Interviewer: An asparagine on an exposed helix marks the middle of this site on Protofrankia profilin, an actin-binding protein. Our binder is an antibody Fv.

The target sequence is: MGGIQAGRRLTPHPIGHNGGTWAASAGFPLREGEGLRIVRLFNDPSGVFTSSVTVDGTTYAGIKGDSQSIYGKKGSSGVILAKTAQTVLVGVYDEGQQPGTAALVVENLAECLREQAY

The starting VH and VL are: VH: EVQLVQSGGDLVQPGGSLRLSCAVSGFTIRNIRMTWVRQAPGRGLEWVSLITATGRIYYADSVKGRFTISRDNSKNTLYLQMNSLRVEDTAVYYCARIYRDSLTWPYLDYWGQGTLVTVSS VL: DIQMTQSPSALSASVGDRVTITCQASQDILKALNWYQQKPGKAPKLLIYDATSLQTGVPSRFSGGGSGTDFTFTISSLQPEDIATYYCHQSLSFIQTFGQGTKVELK

Folding the sequences together gives this model.
């Protein structure tokens, strides 16, 4: 449980559509304005190619997006955003994690929330 | 009690079409992930298609462009429209429910009884 | 697509034997691995989900193990009614895949 640097696992963090952090995402520090900016990306998903995704001060270049999912990349690291009825799930992965597996973790949890209208 | 009752299997010639039905009772399919799985005679299970709660659809490469999964919420029925059928599509076709919650990964908990589709000259 | 390689393709065992089947994924699928039993002429039946969790009503002689890429399925003491074909199934991807199956027969 305690390894901070090695073996770090993807943990999707839900934020509300008002940009606020849900209690389940405690310890995932968003900086001022980041949450709302993340949510607003879904108002124009095609704009991800000319804009960026910023999480905890780290900026990721948009690489694809639609009304339900947005992806950003910075080298071997990246971010997956998945919108549900009440949340946007935010998953950040680094070079120690497979991007495809990370995407599927986020997308499967998002689909679970959508099935329950969250 | 949950039941998935299948129909629509038949003998058809190559190039033909069929529509398989999976009538569901015991739960509402409107917001549930559903799937088709097939099994050629003497062969293993092969996944065919699924439809998610939000209507996203995925197909196996072997059927893309030829098969269409859909559901009719008013009839609580899942469909598989199969066009341009080939001999290698000959199989027993199963419908199934994909279940999960936030603590589990998906699994196929309820299966239909299977329906045989035979494609031959 | 995520490839699932199941071993062996077939095995023969006596009543009371311990039977082990393995399943290997072509990439890390965490614990998104399920096991099904299929008897001739019947639909498959779920036995184990999440790699290790026993479905309701399934006898305790069945068990699953592993995570990541390497998984096992075990019957601790084979019974005559366990003669069937067993399939692993990955569900991490929306593009689902099954192992090729393991036919278990009486010796």
């Amino acid at each position: 449980m305690g390894g901070i640097q090695a073996g770090r696992r993807l943990t999707p963090h839900p934020i509300g559509h008002n940009g606020g952090t849900w209690a389940a995402s405690a310890g995932f520090p968003l900086r001022e304005g980041e949450g709302l900016r993340i949510v607003r990306l879904f108002n124009d998903p095609s704009g991800v190619f000319t804009s960026s995704v910023t999480v905890d001060g780290t900026t990721y270049a948009g690489i694809k997006g639609d009304s339900q999912s947005i992806y950003g990349k910075k080298g071997s690291s990246g971010v997956i955003l998945a919108k549900t009825a009440q949340t946007v799930l935010v998953g950040v992965y680094d070079e120690g994690q497979q991007p495809g597996t990370a995407a599927l973790v986020v997308e499967n949890l998002a689909e679970c929330l959508r099935e329950q209208a969250y | 009690e949950v039941q998935l009752v299948q129909s629509g299997g038949d003998l058809v010639q190559p190039g033909g079409s069929l529509r398989l039905s999976c009538a569901v009772s015991g739960f509402t399919i409107r917001n549930i992930r559903m799937t088709w799985v097939r099994q050629a005679p003497g062969r293993g299970l092969e996944w065919v298609s699924l439809i998610t709660a939000t209507g996203r659809i995925y197909y196996a490469d072997s059927v893309k462009g030829r098969f269409t999964i859909s559901r009719d919420n008013s009839k609580n029925t899942l469909y598989l429209q199969m066009n341009s059928l080939r001999v290698e599509d000959t199989a027993v076709y199963y419908c199934a429910r994909i279940y999960r919650d936030s603590l589990t990964w998906p699994y196929l908990d309820y299966w239909g009884q299977g329906t045989l589709v035979t494609v031959s000259s | 697509d995520i490839q699932m390689t199941q071993s062996p393709s077939a095995l023969s065992a006596s009543v009371g034997d311990r039977v082990t089947i393995t399943c290997q994924a072509s990439q890390d699928i965490l614990k998104a691995l399920n096991w099904y039993q299929q008897k001739p002429g019947k639909a498959p039946k779920l036995l184990i989900y999440d790699a290790t969790s026993l479905q309701t009503g399934v006898p305790s002689r069945f068990s699953g193990g592993g995570s990541g890429t390497d998984f096992t399925f075990t019957i601790s003491s084979l019974q005559p009614e366990d003669i069937a074909t067993y399939y692993c199934h990955q569900s991490l991807s929306f593009i689902q895949t099954f192992g090729q199956g393991t036919k278990v027969e009486l010796k």

How should we read them?

Designer: Numbering is sequential along each chain, and residues not marked VH or VL are profilin's. Every structure and outcome here is computed, not measured. The asparagine is Asn108, with Glu111 and Glu115 farther along its helix. Each candidate modifies the best design so far, the template.

Interviewer: VL Ser91 grazes Asn108. True or false: VL S91Y weakens predicted binding.

Designer: True. No reliable pose emerges, perhaps because tyrosine is too bulky here.

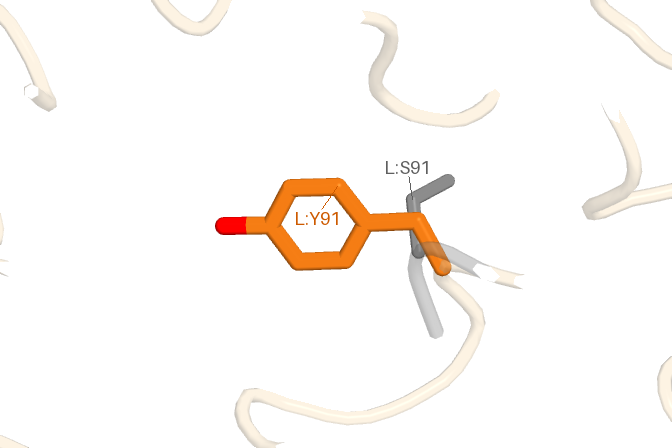
VL S91Y, with the old side chain gray and the new orange; target residues, otherwise blue, are too distant to appear. Throughout, dashed lines are the polar contacts of just the one model drawn; the text goes by what most predictions agree on, which may be fewer bonds.

Interviewer: VH Pro106 also brushes Asn108. Would VH P106K be a step backward?

Designer: No, a predicted step forward, and it becomes the template. The lysine hydrogen-bonds to Asn108, which proline's side chain cannot do. The pose also shifts, costing VH Arg33 its bond to Asn108, so the gain may involve broader rearrangement.

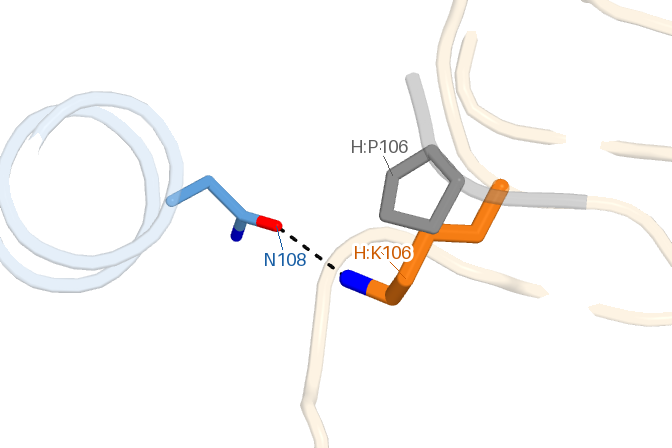
VH P106K beside target Asn108.

Interviewer: VH Arg56 lies near the like-charged Arg114. VL Leu92 rests on Leu104, its backbone bonding to Asn108. Would VH R56M with VL L92K bind less well than the template?

Designer: Yes, far less well in the prediction, with no dependable pose. Lysine may suit the nonpolar Leu104 poorly, but either replacement could be responsible.

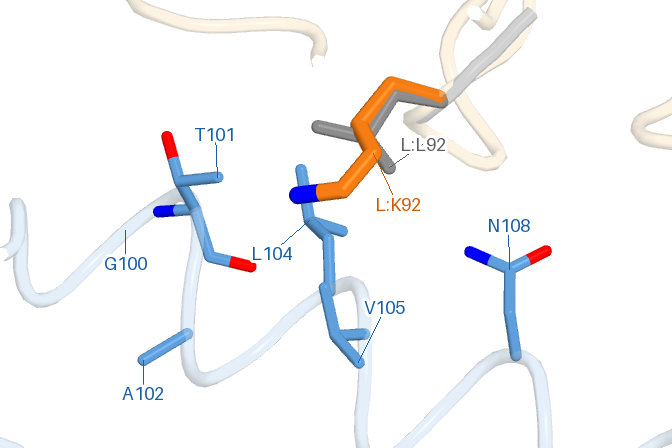
VL L92K laid onto the template's pose, near target Leu104, Val105 and Asn108.

Interviewer: VH Arg33 forms a salt bridge with Glu115, VH Thr52 bonds to Glu111, and VH Ser102 has no steady partner. True or false: VH R33T, T52N and S102P together weaken binding.

Designer: False; predicted binding barely shifts, so the template stays. In an altered pose, the threonine hydrogen-bonds to Glu115, the asparagine keeps Glu111, and the proline meets Cys112. These contacts may offset the lost salt bridge.

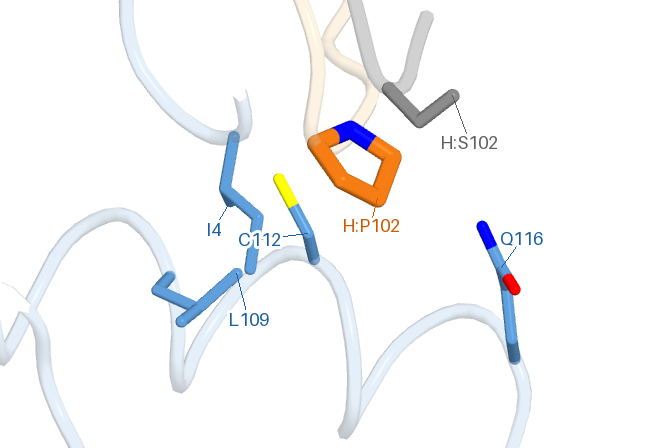
VH S102P near target Leu109, Cys112 and Gln116.

Interviewer: VH Arg100 bonds to Asn108's backbone. Would VH R100Y set us back?

Designer: No, the prediction stands about still, and we keep the template. Tyrosine lies against Cys112 and Glu115 and hydrogen-bonds to the latter, apparently an even trade.

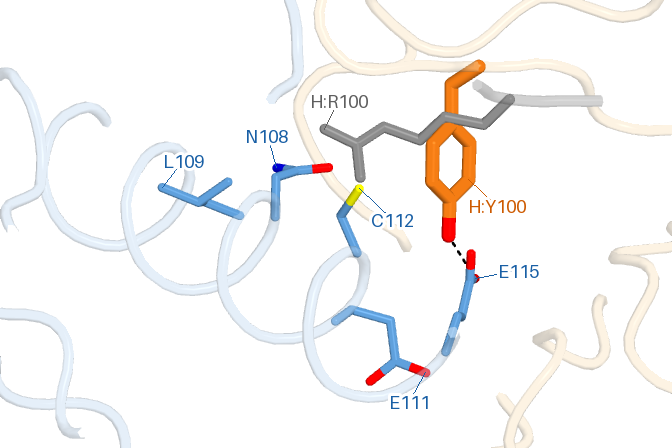
VH R100Y beside target Asn108, Cys112 and Glu115.

Interviewer: VH Ala53 leans on Glu115. Would VH A53G, combined with that same R100Y, bind less well than the template?

Designer: No, it is predicted to bind better, and both carry forward. The pose shifts, the glycine's backbone bonds to Glu115, and the tyrosine repeats its contacts. Since R100Y alone is neutral, glycine makes the difference in this pairing, perhaps by letting the loop approach the helix.

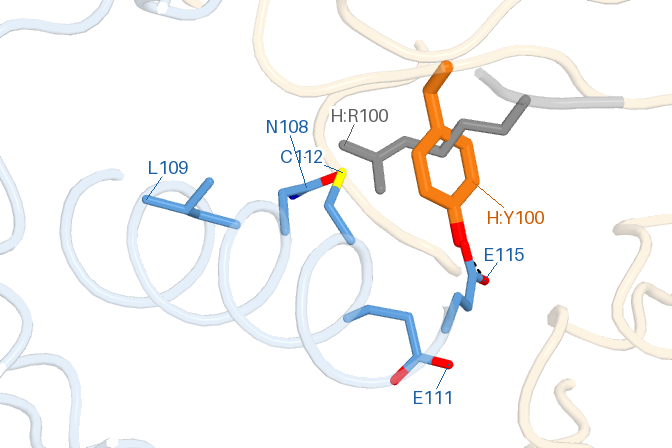
VH R100Y, in the candidate with A53G, near target Cys112 and Glu115.

Interviewer: VH Ser102 now skims Cys112 and its neighbors, VH Leu103 brushes Ile4 and Gln5, and VL Leu30 contacts Gly7 and Thr101. True or false: VH S102E and L103I with VL L30D weaken binding.

Designer: False; computed binding hardly moves, and none is adopted. In a shifted pose, the glutamate bonds to Gln116 and the aspartate pairs with Arg9, while the isoleucine has no lasting contact. The new bonds may only replace lost packing.

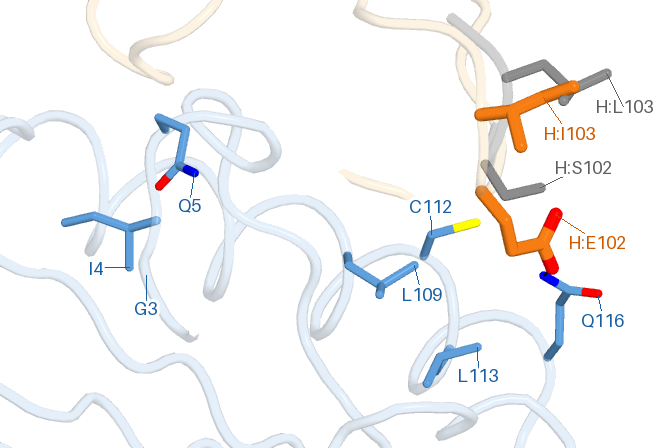
VH S102E and L103I near target Ile4, Gln5, Cys112 and Gln116.

Interviewer: VL Phe94 lies against Asn108 and Glu111. Would VL F94K be a step backward?

Designer: Yes, predicted binding worsens sharply. Lysine finds no steady partner despite the glutamates nearby, and VH Thr54 loses its packing on Glu111. This spot seems to need the ring's broad surface more than a complementary charge.

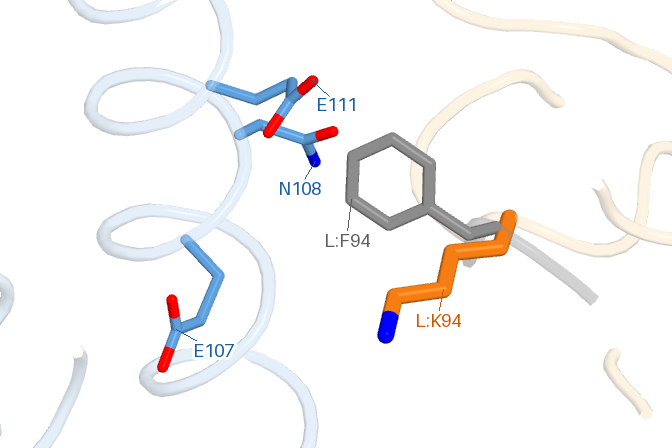
VL F94K beside target Glu107, Asn108 and Glu111.

Interviewer: VH Arg56 remains near Arg114, and VL Lys31 just reaches Ala6. Would VH R56Q with VL K31R bind less well than the template?

Designer: Yes, much less well by prediction, with no trustworthy pose. Both candidates that remove VH Arg56 fare badly, suggesting it is useful near the acidic helix despite Arg114. Neither changes it alone, however.

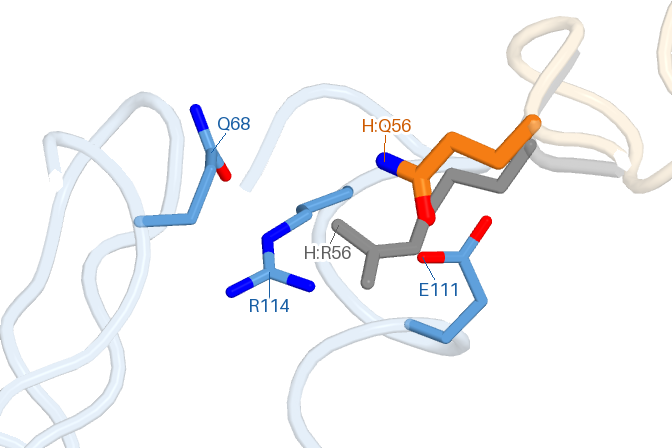
VH R56Q laid onto the template's pose, near target Gln68, Glu111 and Arg114.

Interviewer: VH Trp105 covers Arg8, Val105 and Asn108. True or false: VH W105F weakens binding when joined by VH T52S at Glu111 and VL K31N at Ala6.

Designer: True, it is predicted to be weaker. The serine keeps Glu111 and the asparagine settles on Ala6, but phenylalanine packs only against Gly3. Losing tryptophan's reach across the helix is a plausible cause.

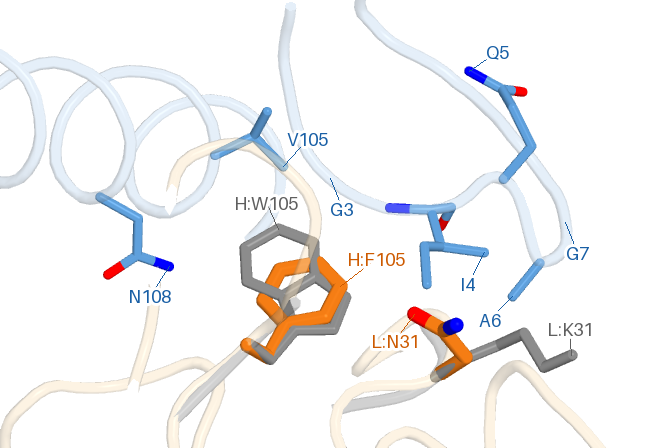
VH W105F and VL K31N near target Gly3, Ala6, Val105 and Asn108.

Interviewer: Take VH Trp105 again, with VH Leu103 by Ile4 and VL Leu30 on Gly7 and Thr101. Would VH L103Y and W105M plus VL L30S be a step backward?

Designer: Yes, a large one in the prediction. None of the new residues holds a contact, the pose moves, and VL Gln27 and VL Asp28 lose interactions with Thr101. Reduced packing probably matters, though the blame cannot be divided.

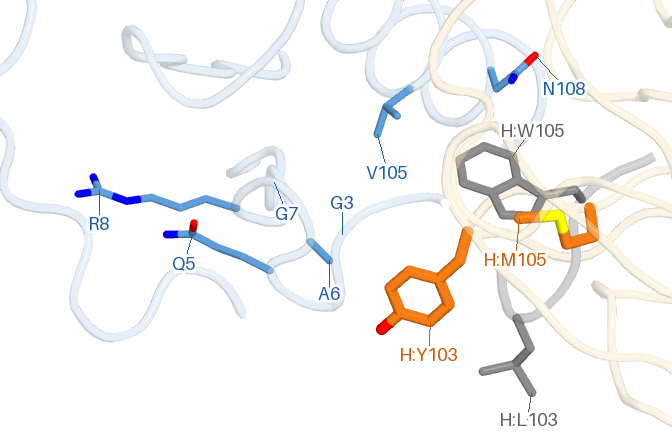
VH W105M and L103Y near target Gln5, Arg8, Val105 and Asn108.

Interviewer: VH Lys106 bonds to Asn108, VH Ser102 makes only glancing contacts, and VL Leu30 still meets Gly7 and Thr101. Would VH S102E and K106P with VL L30D bind less well than the template?

Designer: No, better by prediction, and this becomes the template. The aspartate forms a salt bridge with Arg8, while the glutamate grazes Met1 and the restored proline brushes Asn108. VH Arg33 regains hydrogen bonding to Asn108. The earlier candidate with both acidic replacements was neutral, so restoring proline or keeping VH Leu103 may matter.

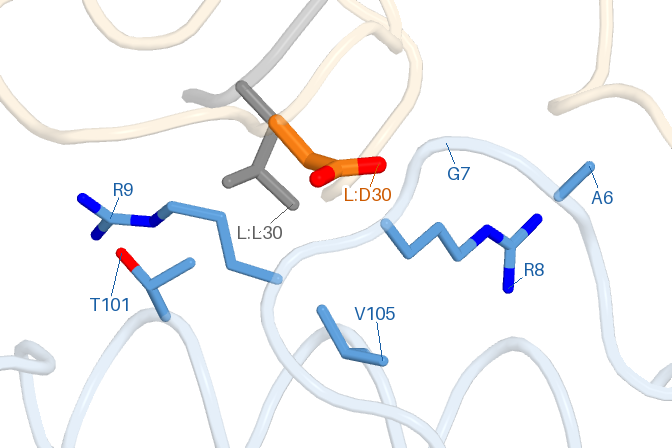
VL L30D near target Arg8, Arg9 and Thr101.

Interviewer: VH Ile57 has no steady contact, and VH Leu103 skims Ile4 and Gln5. True or false: VH I57T with L103I weakens binding.

Designer: True, and the predicted loss is large. The threonine stays out of contact and the isoleucine grazes Gln5 and Ala6. VH Glu102 gains contacts while VH Arg33, Arg56 and Trp105 each lose one, so the effect may be indirect.

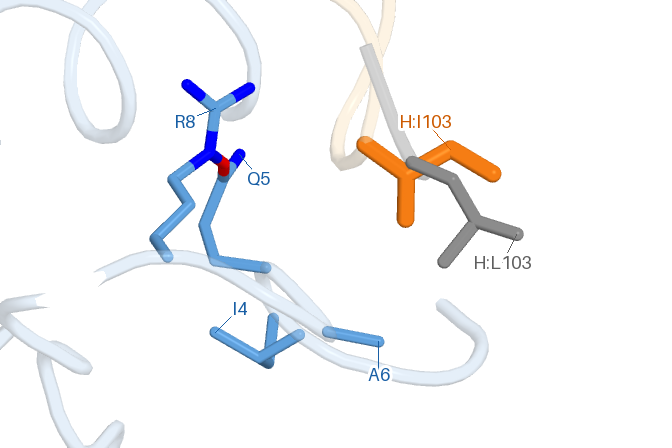
VH L103I near target Ile4, Gln5 and Ala6.

Interviewer: VH Thr104 also lacks a steady partner. Would VH I57T, L103I and T104S together set us back?

Designer: No, predicted binding is about level, and the template stays. None of them holds a contact, and VH Arg56 loses its packing on Glu111. The contacts do not explain why adding serine offsets the previous loss.

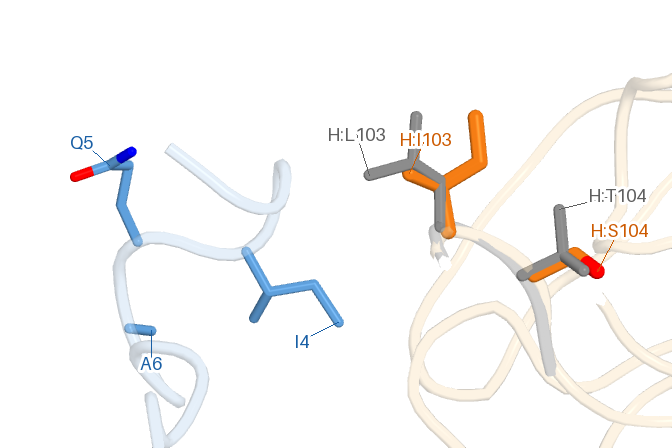
VH L103I and T104S near target Ile4, Gln5 and Ala6.

Interviewer: Which design comes out best?

Designer: The one carrying VH A53G, R100Y and S102E with VL L30D. It is predicted to bind far better than the start, with moderate confidence in its interface.

Its sequences are: VH: EVQLVQSGGDLVQPGGSLRLSCAVSGFTIRNIRMTWVRQAPGRGLEWVSLITGTGRIYYADSVKGRFTISRDNSKNTLYLQMNSLRVEDTAVYYCARIYYDELTWPYLDYWGQGTLVTVSS VL: DIQMTQSPSALSASVGDRVTITCQASQDIDKALNWYQQKPGKAPKLLIYDATSLQTGVPSRFSGGGSGTDFTFTISSLQPEDIATYYCHQSLSFIQTFGQGTKVELK

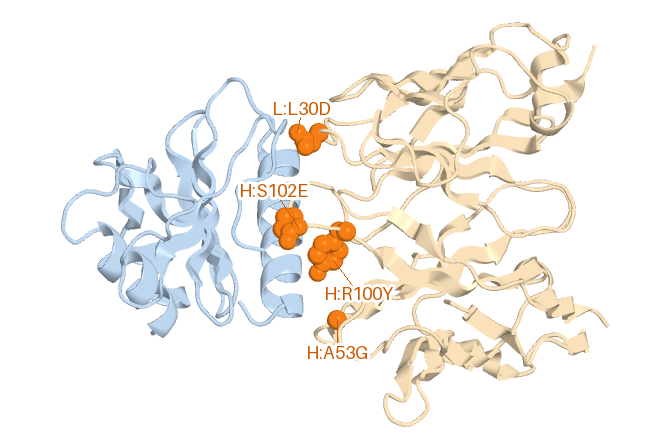
The final complex, with profilin pale blue, the binder pale orange, and side chains differing from the start as orange spheres.

Interviewer: What does this target want from a binder?

Designer: The predictions favor broad packing around Leu104, Val105 and Asn108, supplied by VH Trp105, VL Leu92 and VL Phe94. Hydrogen bonds reach Asn108 from VH Arg33 and the backbones of VL Ser91 and VL Leu92.

Glu111 and Glu115 suit hydrogen-bond donors and positive charge, from VH Arg33, Thr52, Thr54, Arg56 and Tyr100, with a small VH Gly53 alongside. At the other edge, acidic VL Asp28 and VL Asp30 complement Arg9 and Arg8.

The predictions argue against bulk at VL 91 and lysine at VL 94. Less certainly, because those replacements come in groups, they discourage shrinking VH Trp105, removing VH Arg56 or putting charge at VL 92.